# A minibinder against a Bacteriovorax nuclease domain

An isoleucine in a target loop stands out at this site, touched by five residues of the starting 69-residue minibinder. The target is the Phage-Barnase-EndoU-ColicinE5/D-RelE like nuclease 3 domain-containing protein of an unclassified Bacteriovorax, possibly just one domain of it. All structures and binding effects here are computed, not measured.

Target: MKPTSLSEIKISPANIGIALITKLEIDLVHVNYGLDCNTKKYKGKARSNFSEVEIANIFSSLEGLFLNPTGKKDEYLYFAYKIKYLKKFHLLAFCIHKNSINTAGIITLYKIKN

Starting binder: MSEEFEKSVEAIRKASLEMGASEEEFEKMMKRLLKQYKEGGNSDKDIEKQVAFIAKNPDAVKMLIDVLQ

Predicted complex (target, then binder):
């Protein structure tokens, strides 16, 4: 049995399309280290140092914006948006299960080079 | 439930039917939507506000049909 790195964080309600998101699921190791697709290992050094609170605040900045899904697979809607944080553009990706529109799973957050 | 809430639900019903949903499909998806909002711990006021937003936005009604049917 492997230890889980996934955490759940309550947030103030955020309107994302038809969803009212009150909870985020975040895997900080995945966000800050990334996963090497070939080796299935986390990289040896972090690419970023986001906290759970910081990610939640960034996500909440999307409130009031109408966001269309960028993809759909199985029971999940996928969202990937370029956002400005601390004057630099970042990619924020998250997903919402059709049967749990109160929760968003944070897939990744990273600064966009160039 | 407030009169404004009922007006919003009626507007969503009309838009849904125009987009091809049946009355039964509308009732099921609306019930599902409201149940999920309540399960998220949202207040009646916040739910009302969200439902009013959907009622005013045809893209949101289309998303409702595409996702919750």
């Amino acid at each position: 049995m492997k230890p889980t790195s996934l955490s759940e964080i309550k947030i103030s309600p955020a309107n994302i399309g038809i969803a009212l998101i009150t909870k985020l699921e975040i895997d900080l190791v995945h966000v800050n280290y990334g996963l090497d697709c070939n080796t299935k290992k986390y990289k040896g050094k972090a690419r970023s140092n986001f906290s759970e609170v910081e990610i939640a605040n960034i996500f909440s900045s999307l409130e009031g914006l109408f966001l269309n899904p960028t993809g759909k697979k199985d029971e999940y809607l996928y969202f990937a948006y370029k956002i400005k944080y601390l004057k630099k553009f970042h990619l924020l990706a998250f997903c919402i299960h059709k049967n749990s529109i109160n929760t968003a799973g944070i897939i990744t957050l990273y600064k966009i080079k160039n | 439930m407030s009169e404004e809430f009922e007006k919003s639900v009626e507007a969503i019903r009309k838009a849904s039917l125009e987009m091809g949903a049946s009355e039964e499909e509308f009732e099921k998806m609306m019930k599902r939507l409201l149940k999920q909002y309540k399960e998220g711990g949202n207040s009646d006021k916040d739910i009302e506000k969200q439902v009013a937003f959907i009622a005013k936005n045809p893209d949101a009604v289309k998303m409702l049909i595409d996702v919750l049917q």

Mutations are always in the binder, and each mutant is made from and compared with the working design, the best so far.

## The target's Lys98–Ile101 loop and Phe66

The mutant with phenylalanine in place of Arg32 and lysine in place of Gln36, both in helix 2, probably binds about as strongly as the start. Position 32 loses its hydrogen bond to target Asn99, and Lys36 trades glutamine's three backbone partners for one, Asn99. A new contact between binder Phe53 and target Gly64 may compensate. Neither mutation is kept.

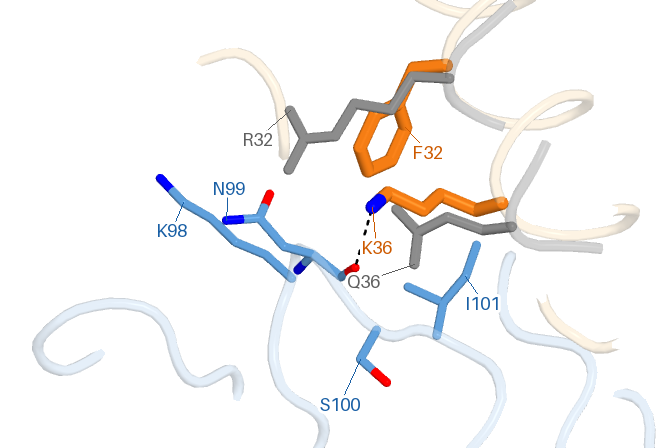
Phenylalanine in place of Arg32 and lysine in place of Gln36 beside target Lys98 to Ile101, with old side chains gray, new ones orange and target residues blue. In every panel, a dashed line is a polar contact in that particular model; a bond that most other predictions lack is treated as absent in the text.

Asparagine in place of Asp59 and glutamate in place of Asp66, in helix 4, produce tighter predicted binding. Position 59 still packs on target Phe66, while position 66 loses a backbone hydrogen bond to target Lys72. The contacts do not explain the gain, though a neutral amide may suit the aromatic neighbor. Both mutations enter the working design.

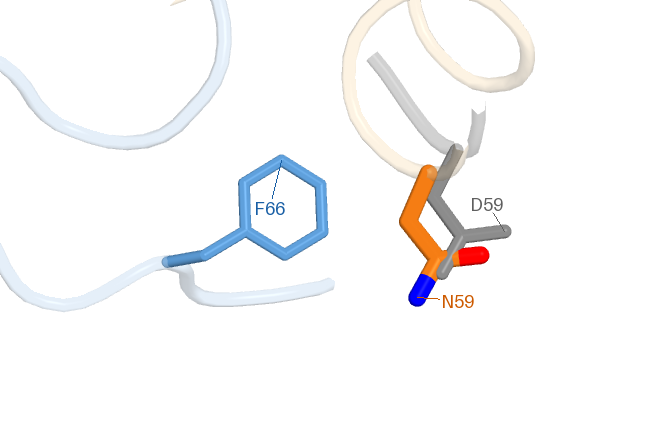
Asparagine in place of Asp59, with target Phe66.

## Helices 3 and 4 around target Gly17–Leu20

With asparagine in place of Gln50 and tyrosine in place of Asn59, predicted affinity worsens. Gln50, in helix 3, hydrogen-bonds to the backbone of target Gly17 and Ile18, and Asn59 rests on target Phe66. The mutant cannot be placed reliably, so the cause is unclear, and it is dropped.

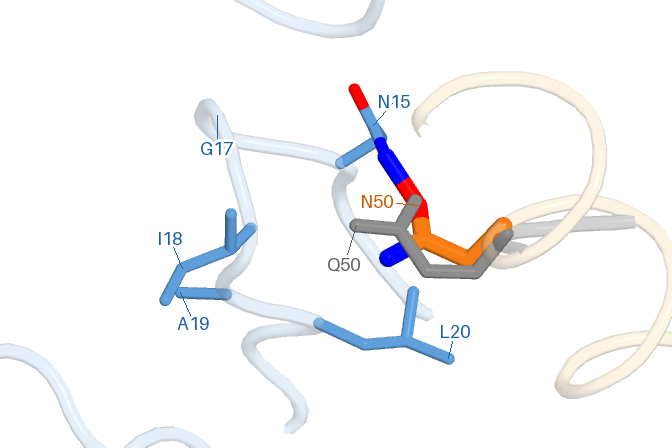
Asparagine in place of Gln50, near target Asn15, Gly17, Ile18 and Leu20.

The computed call for alanine in place of Gln50 and leucine in place of Met63 is a gain. Ala50 gives up the hydrogen bonds but still touches target Leu20. Leu63 keeps target Ile18 and Pro69 while leaving Gly17 and Phe79. Compact, helix-friendly side chains may fit this greasy surface more easily. Both are carried forward.

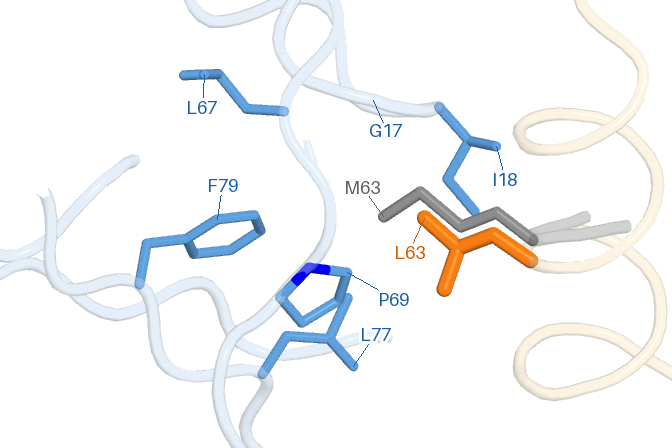
Leucine in place of Met63, near target Gly17, Ile18, Pro69 and Phe79.

Owing to threonine in place of Gln36 and histidine in place of Phe53, the modelled complex weakens sharply. No dependable pose emerges. Threonine may be too short for glutamine's bonds to the target loop, and histidine is a more polar partner for target Phe66. The pair is discarded.

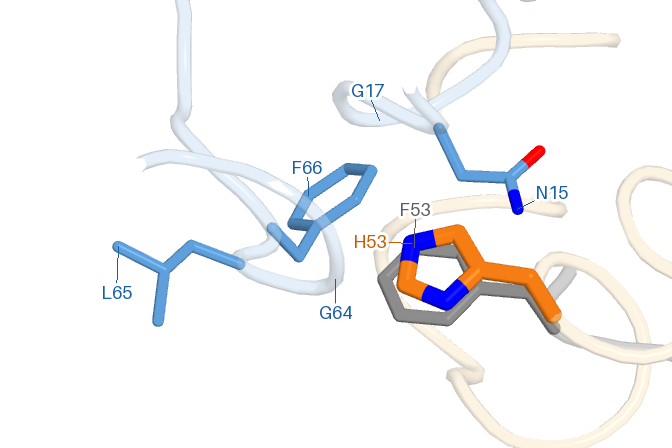
Histidine in place of Phe53, near target Asn15, Gly64 and Phe66.

## The binder loop over target Leu20

The mutant with leucine in place of Asn42 and valine in place of Ile54 probably binds far less strongly. Both positions keep their target partners, Leu20 and Ile18 respectively, but binder Val67 loses Ile18. A shorter side chain at 54 or a bulkier one in the loop may disturb the seating. Neither stays.

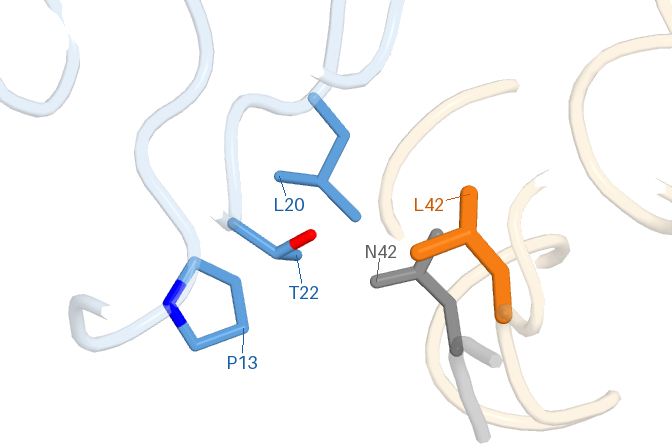
Leucine in place of Asn42, with target Pro13, Leu20 and Thr22.

Alanine in place of Asn42 and phenylalanine in place of Leu64 produce much tighter predicted binding. Ala42 still packs on target Leu20, and Phe64 only grazes Ile18. Three hydrogen bonds appear elsewhere: binder Arg32 to the target Lys98 backbone, and the backbones of binder Gln36 and Gly40 to target Asn102 and Thr22. Helix 2 seems to settle closer, though neither mutation can be credited alone. Both join the working design.

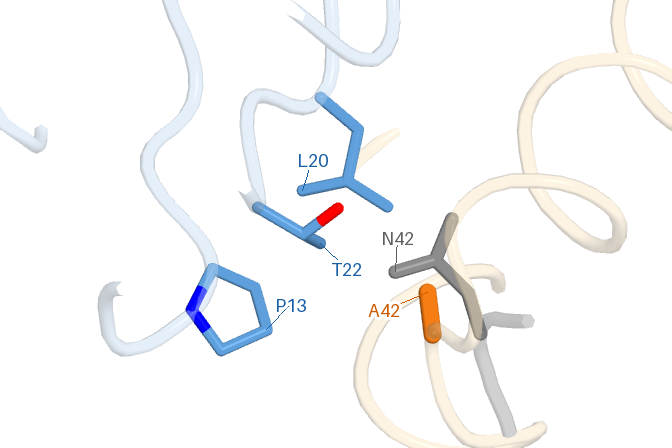
Alanine in place of Asn42, with target Pro13, Leu20 and Thr22.

## The periphery and target Lys72

With aspartate in place of Glu23 and alanine in place of Lys45, predicted affinity is roughly maintained. These positions, in helices 2 and 3, have no lasting target contact before or after. Binder Arg32 loses its bond to target Lys98 and Glu66 its packing on target Lys72, at little apparent cost. The working design is unchanged.

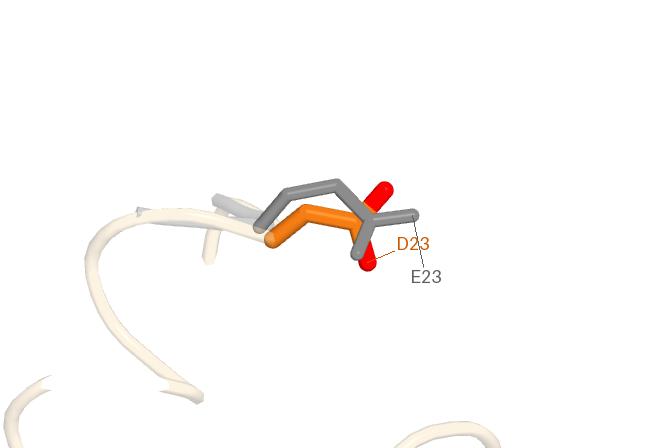
Aspartate in place of Glu23, with no target residue near enough to draw.

The computed call for glutamine in place of Glu66 and methionine in place of Leu68 is a gain. Glu66, by now salt-bridged to target Lys72, gives way to a neutral hydrogen bond. Where Leu68 brushed target Ile18, the longer, flexible Met68 packs on Ile101, plausibly extending the hydrophobic interface. Both are kept.

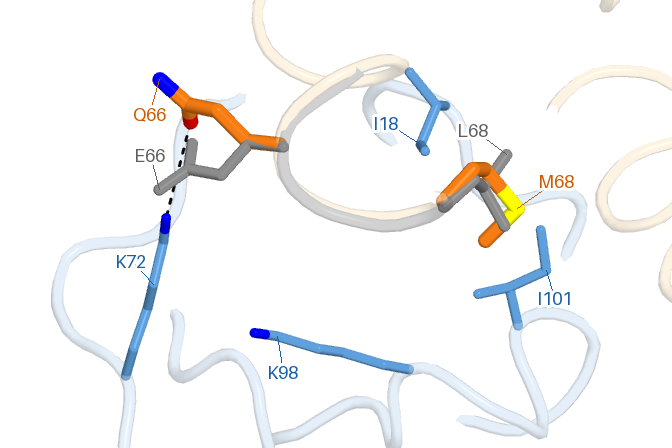
Glutamine in place of Glu66 and methionine in place of Leu68, with target Ile18, Lys72, Lys98 and Ile101.

## The hydrophobic center and its borders

Owing to tyrosine in place of Phe53 and isoleucine in place of Val67, the modelled complex weakens. Tyr53 adds a hydrogen bond to the target Phe66 backbone, and Ile67 keeps valine's target partners, Ile18, Leu77 and Lys98. The contacts offer no explanation for the loss, and the pair is dropped.

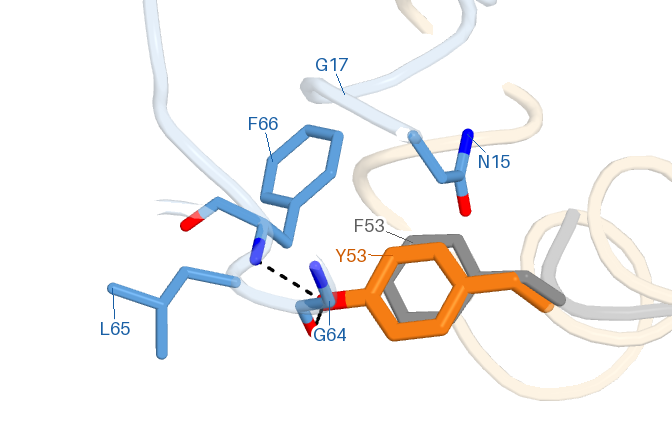
Tyrosine in place of Phe53, near target Gly64, Leu65 and Phe66.

The mutant with serine in place of Ile54 and phenylalanine in place of Gln66 probably binds much less strongly. Small, polar Ser54 hardly reaches target Ile18, and the new ring lies against target Lys72 without glutamine's hydrogen bond. Either could outweigh a new contact between binder Asn57 and target Phe66. Neither is kept.

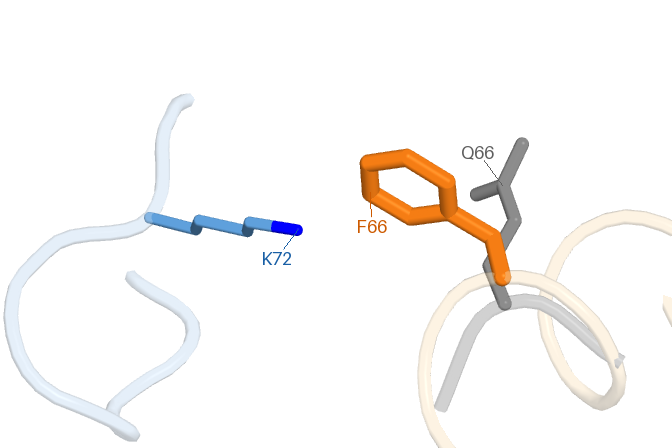
Phenylalanine in place of Gln66, with target Lys72.

Asparagine in place of Gly40 and leucine in place of Phe53 produce far looser predicted binding. Position 40 exchanges its backbone bond to target Thr22 for contact with Asn102, and position 53 moves from target Phe66 to Asn15. Binder Lys49 gains a salt bridge to target Glu63, but Ala42 leaves target Leu20 and Arg32 loses target Lys98. A side chain at 40 may displace the end of helix 2. The mutant is set aside.

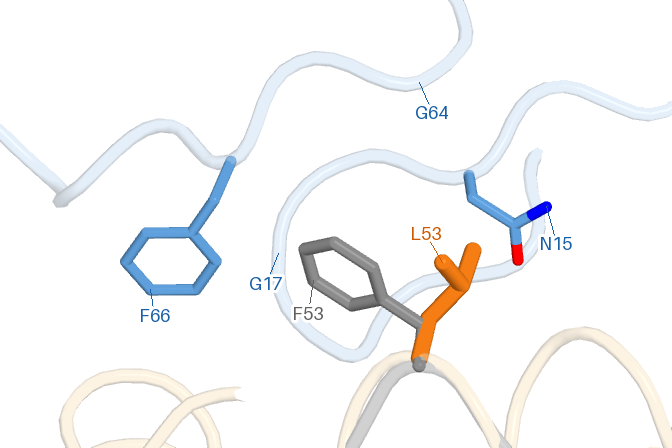
Leucine in place of Phe53, near target Asn15, Gly64 and Phe66.

With methionine in place of Tyr37 and tyrosine in place of Leu63, predicted affinity worsens greatly. The mutant has no trustworthy pose. It removes a helix 2 ring that packs on target Leu20 and Ile101, and adds one that may crowd target Ile18, Phe66 and Pro69. Both mutations are dropped.

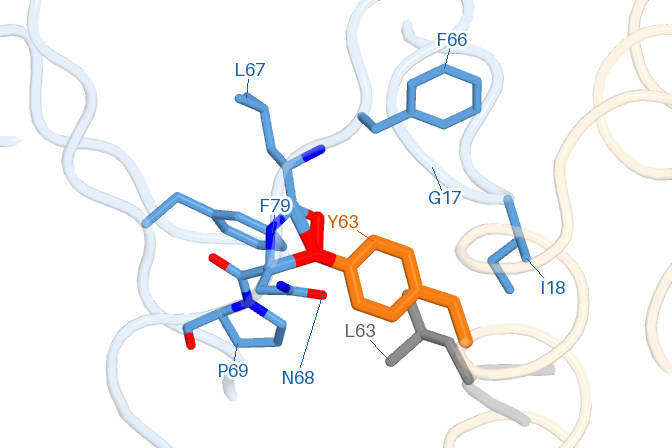
Tyrosine in place of Leu63, near target Ile18, Phe66 and Pro69.

The computed call for phenylalanine in place of Tyr37 and leucine in place of Phe53 is little change. Phe37 loses the hydrogen bond to the target Ile18 backbone but keeps Leu20 and Ile101 and adds Ala19. Leu53 again shifts to target Asn15, and the Lys49 salt bridge returns. Its tolerance here points to Asn40 as the likelier cause of the earlier loss. The working design stands.

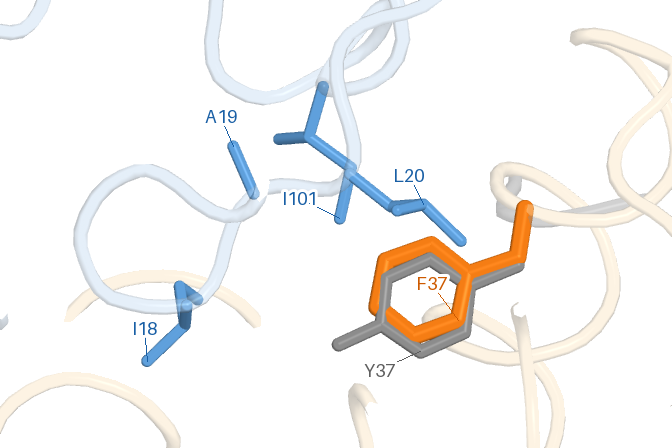
Phenylalanine in place of Tyr37, with target Ile18, Ala19, Leu20 and Ile101.

## Helices 2 and 4 around target Ile18 and Ile101

Owing to alanine in place of Leu63 and leucine in place of Met68, the modelled complex weakens greatly. Ala63 only skims target Ile18 and Phe66, and Leu68 turns from target Ile101 to Ile18. Binder Arg32, Gln66 and Val67 also lose contacts, suggesting that the underfilled interface shifts. Neither mutation stays.

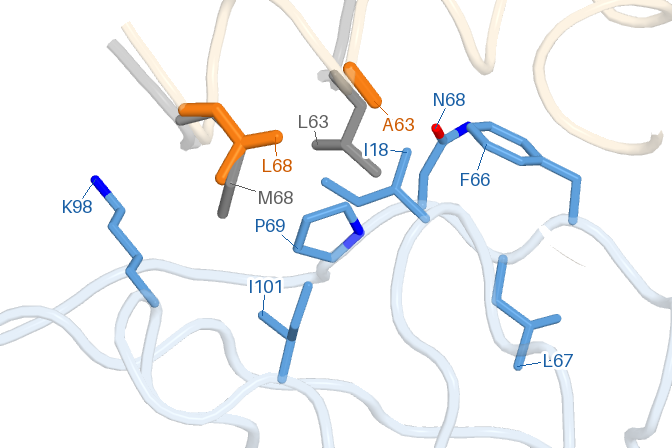
Alanine in place of Leu63 and leucine in place of Met68, near target Ile18, Phe66, Pro69 and Ile101.

The mutant with aspartate in place of Arg32 and tryptophan in place of Val67 probably binds far less strongly. Short Asp32 loses target Lys98 and Asn99. Trp67 reaches further, adding target Phe79, Ile96 and Ile101, but binder Met68 is moved off Ile101, and Gln36 and Gln66 lose hydrogen bonds. The large ring may act as a wedge. The pair is discarded.

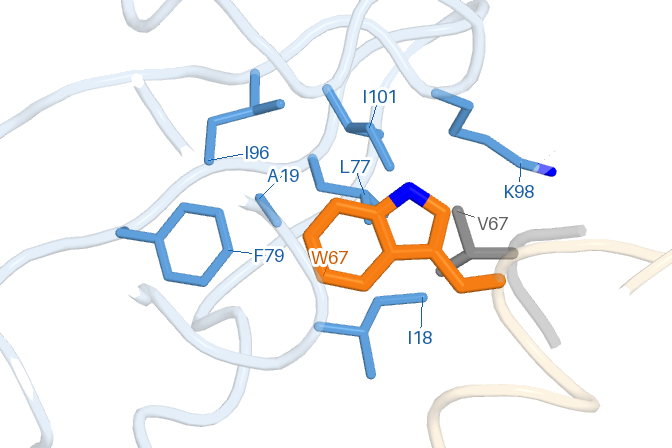
Tryptophan in place of Val67, among target Ile18, Leu77, Phe79, Ile96, Lys98 and Ile101.

Aspartate in place of Gln36 and asparagine in place of Ala50 produce looser predicted binding. Asp36 loses the target Lys98 and Ser100 backbone bonds and bonds further to Asn102. Asn50 adds hydrogen bonds to target Asn15 and the Ile18 backbone, which may not repay the cost of shedding water. Neither is kept.

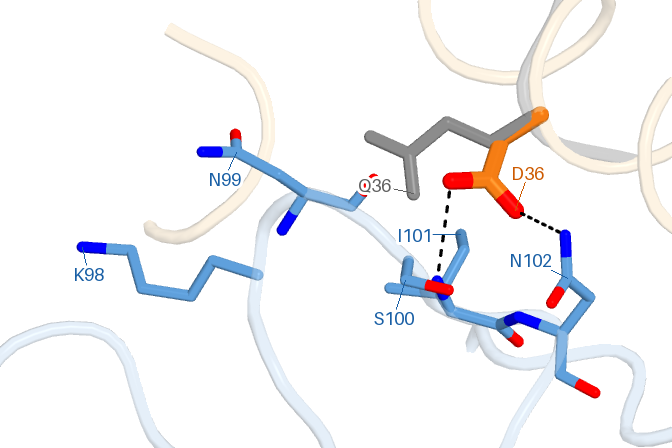
Aspartate in place of Gln36, beside target Lys98 to Asn102.

With alanine in place of Leu63 and isoleucine in place of Phe64, predicted affinity falls steeply. Ile64 packs on target Ile18, but Ala63 again loses most of leucine's packing, and binder Gln66 releases target Lys72. Two large losses sharing Ala63 suggest that this position needs bulk. The mutant is dropped.

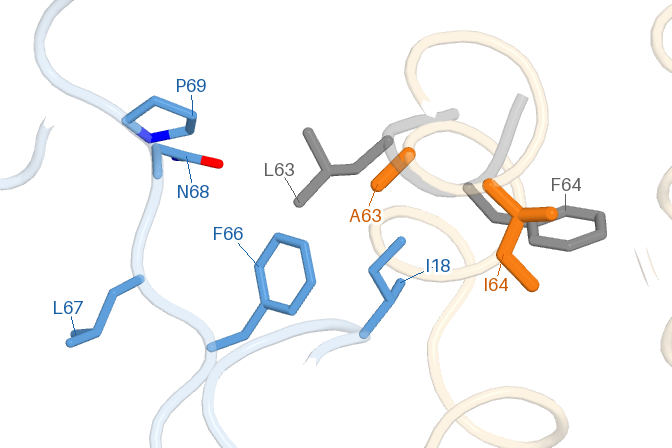
Alanine in place of Leu63 and isoleucine in place of Phe64, near target Ile18, Phe66 and Pro69.

## What the target wants

The best design carries Ala42, Ala50, Asn59, Leu63, Phe64, Gln66 and Met68. It has a confidently modelled interface and is predicted to bind far better than the start.

Final binder: MSEEFEKSVEAIRKASLEMGASEEEFEKMMKRLLKQYKEGGASDKDIEKAVAFIAKNPNAVKLFIQVMQ

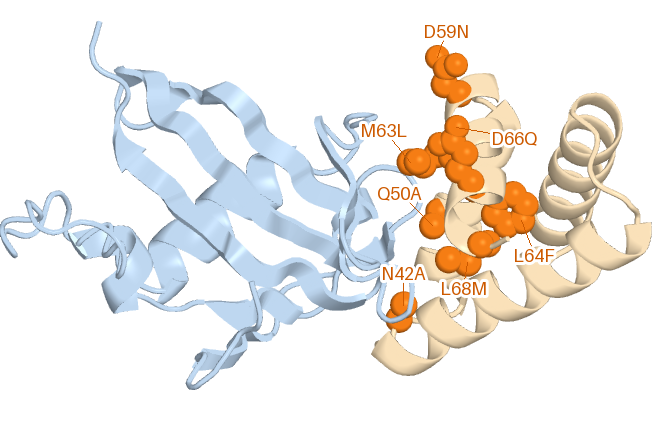
The final complex, with the target pale blue, the binder pale orange and side chains that differ from the start as orange spheres.

The predictions favor medium-sized hydrophobic side chains around target Ile18, namely binder Ile54, Leu63 and Val67, with Met68 reaching target Ile101. Over target Leu20 they favor a ring at binder position 37, whose hydroxyl seems optional, and alanines at 42 and 50, with glycine nearby at 40. Binder Phe53 and Asn59 cover target Phe66, although leucine can be tolerated at 53.

At the edges, long polar side chains fare well: binder Arg32 and Gln36 along the target's Lys98–Asn102 stretch, and Gln66 at target Lys72. Phenylalanine at 32 with lysine at 36 does about as well.

Since mutations come in pairs, individual preferences are inferences. The predictions argue against shrinking binder positions 36, 54 or 63, adding large rings at 63 or 67, and giving 40 a side chain. Extra hydrogen bonds or contacts alone do not reliably improve predicted binding.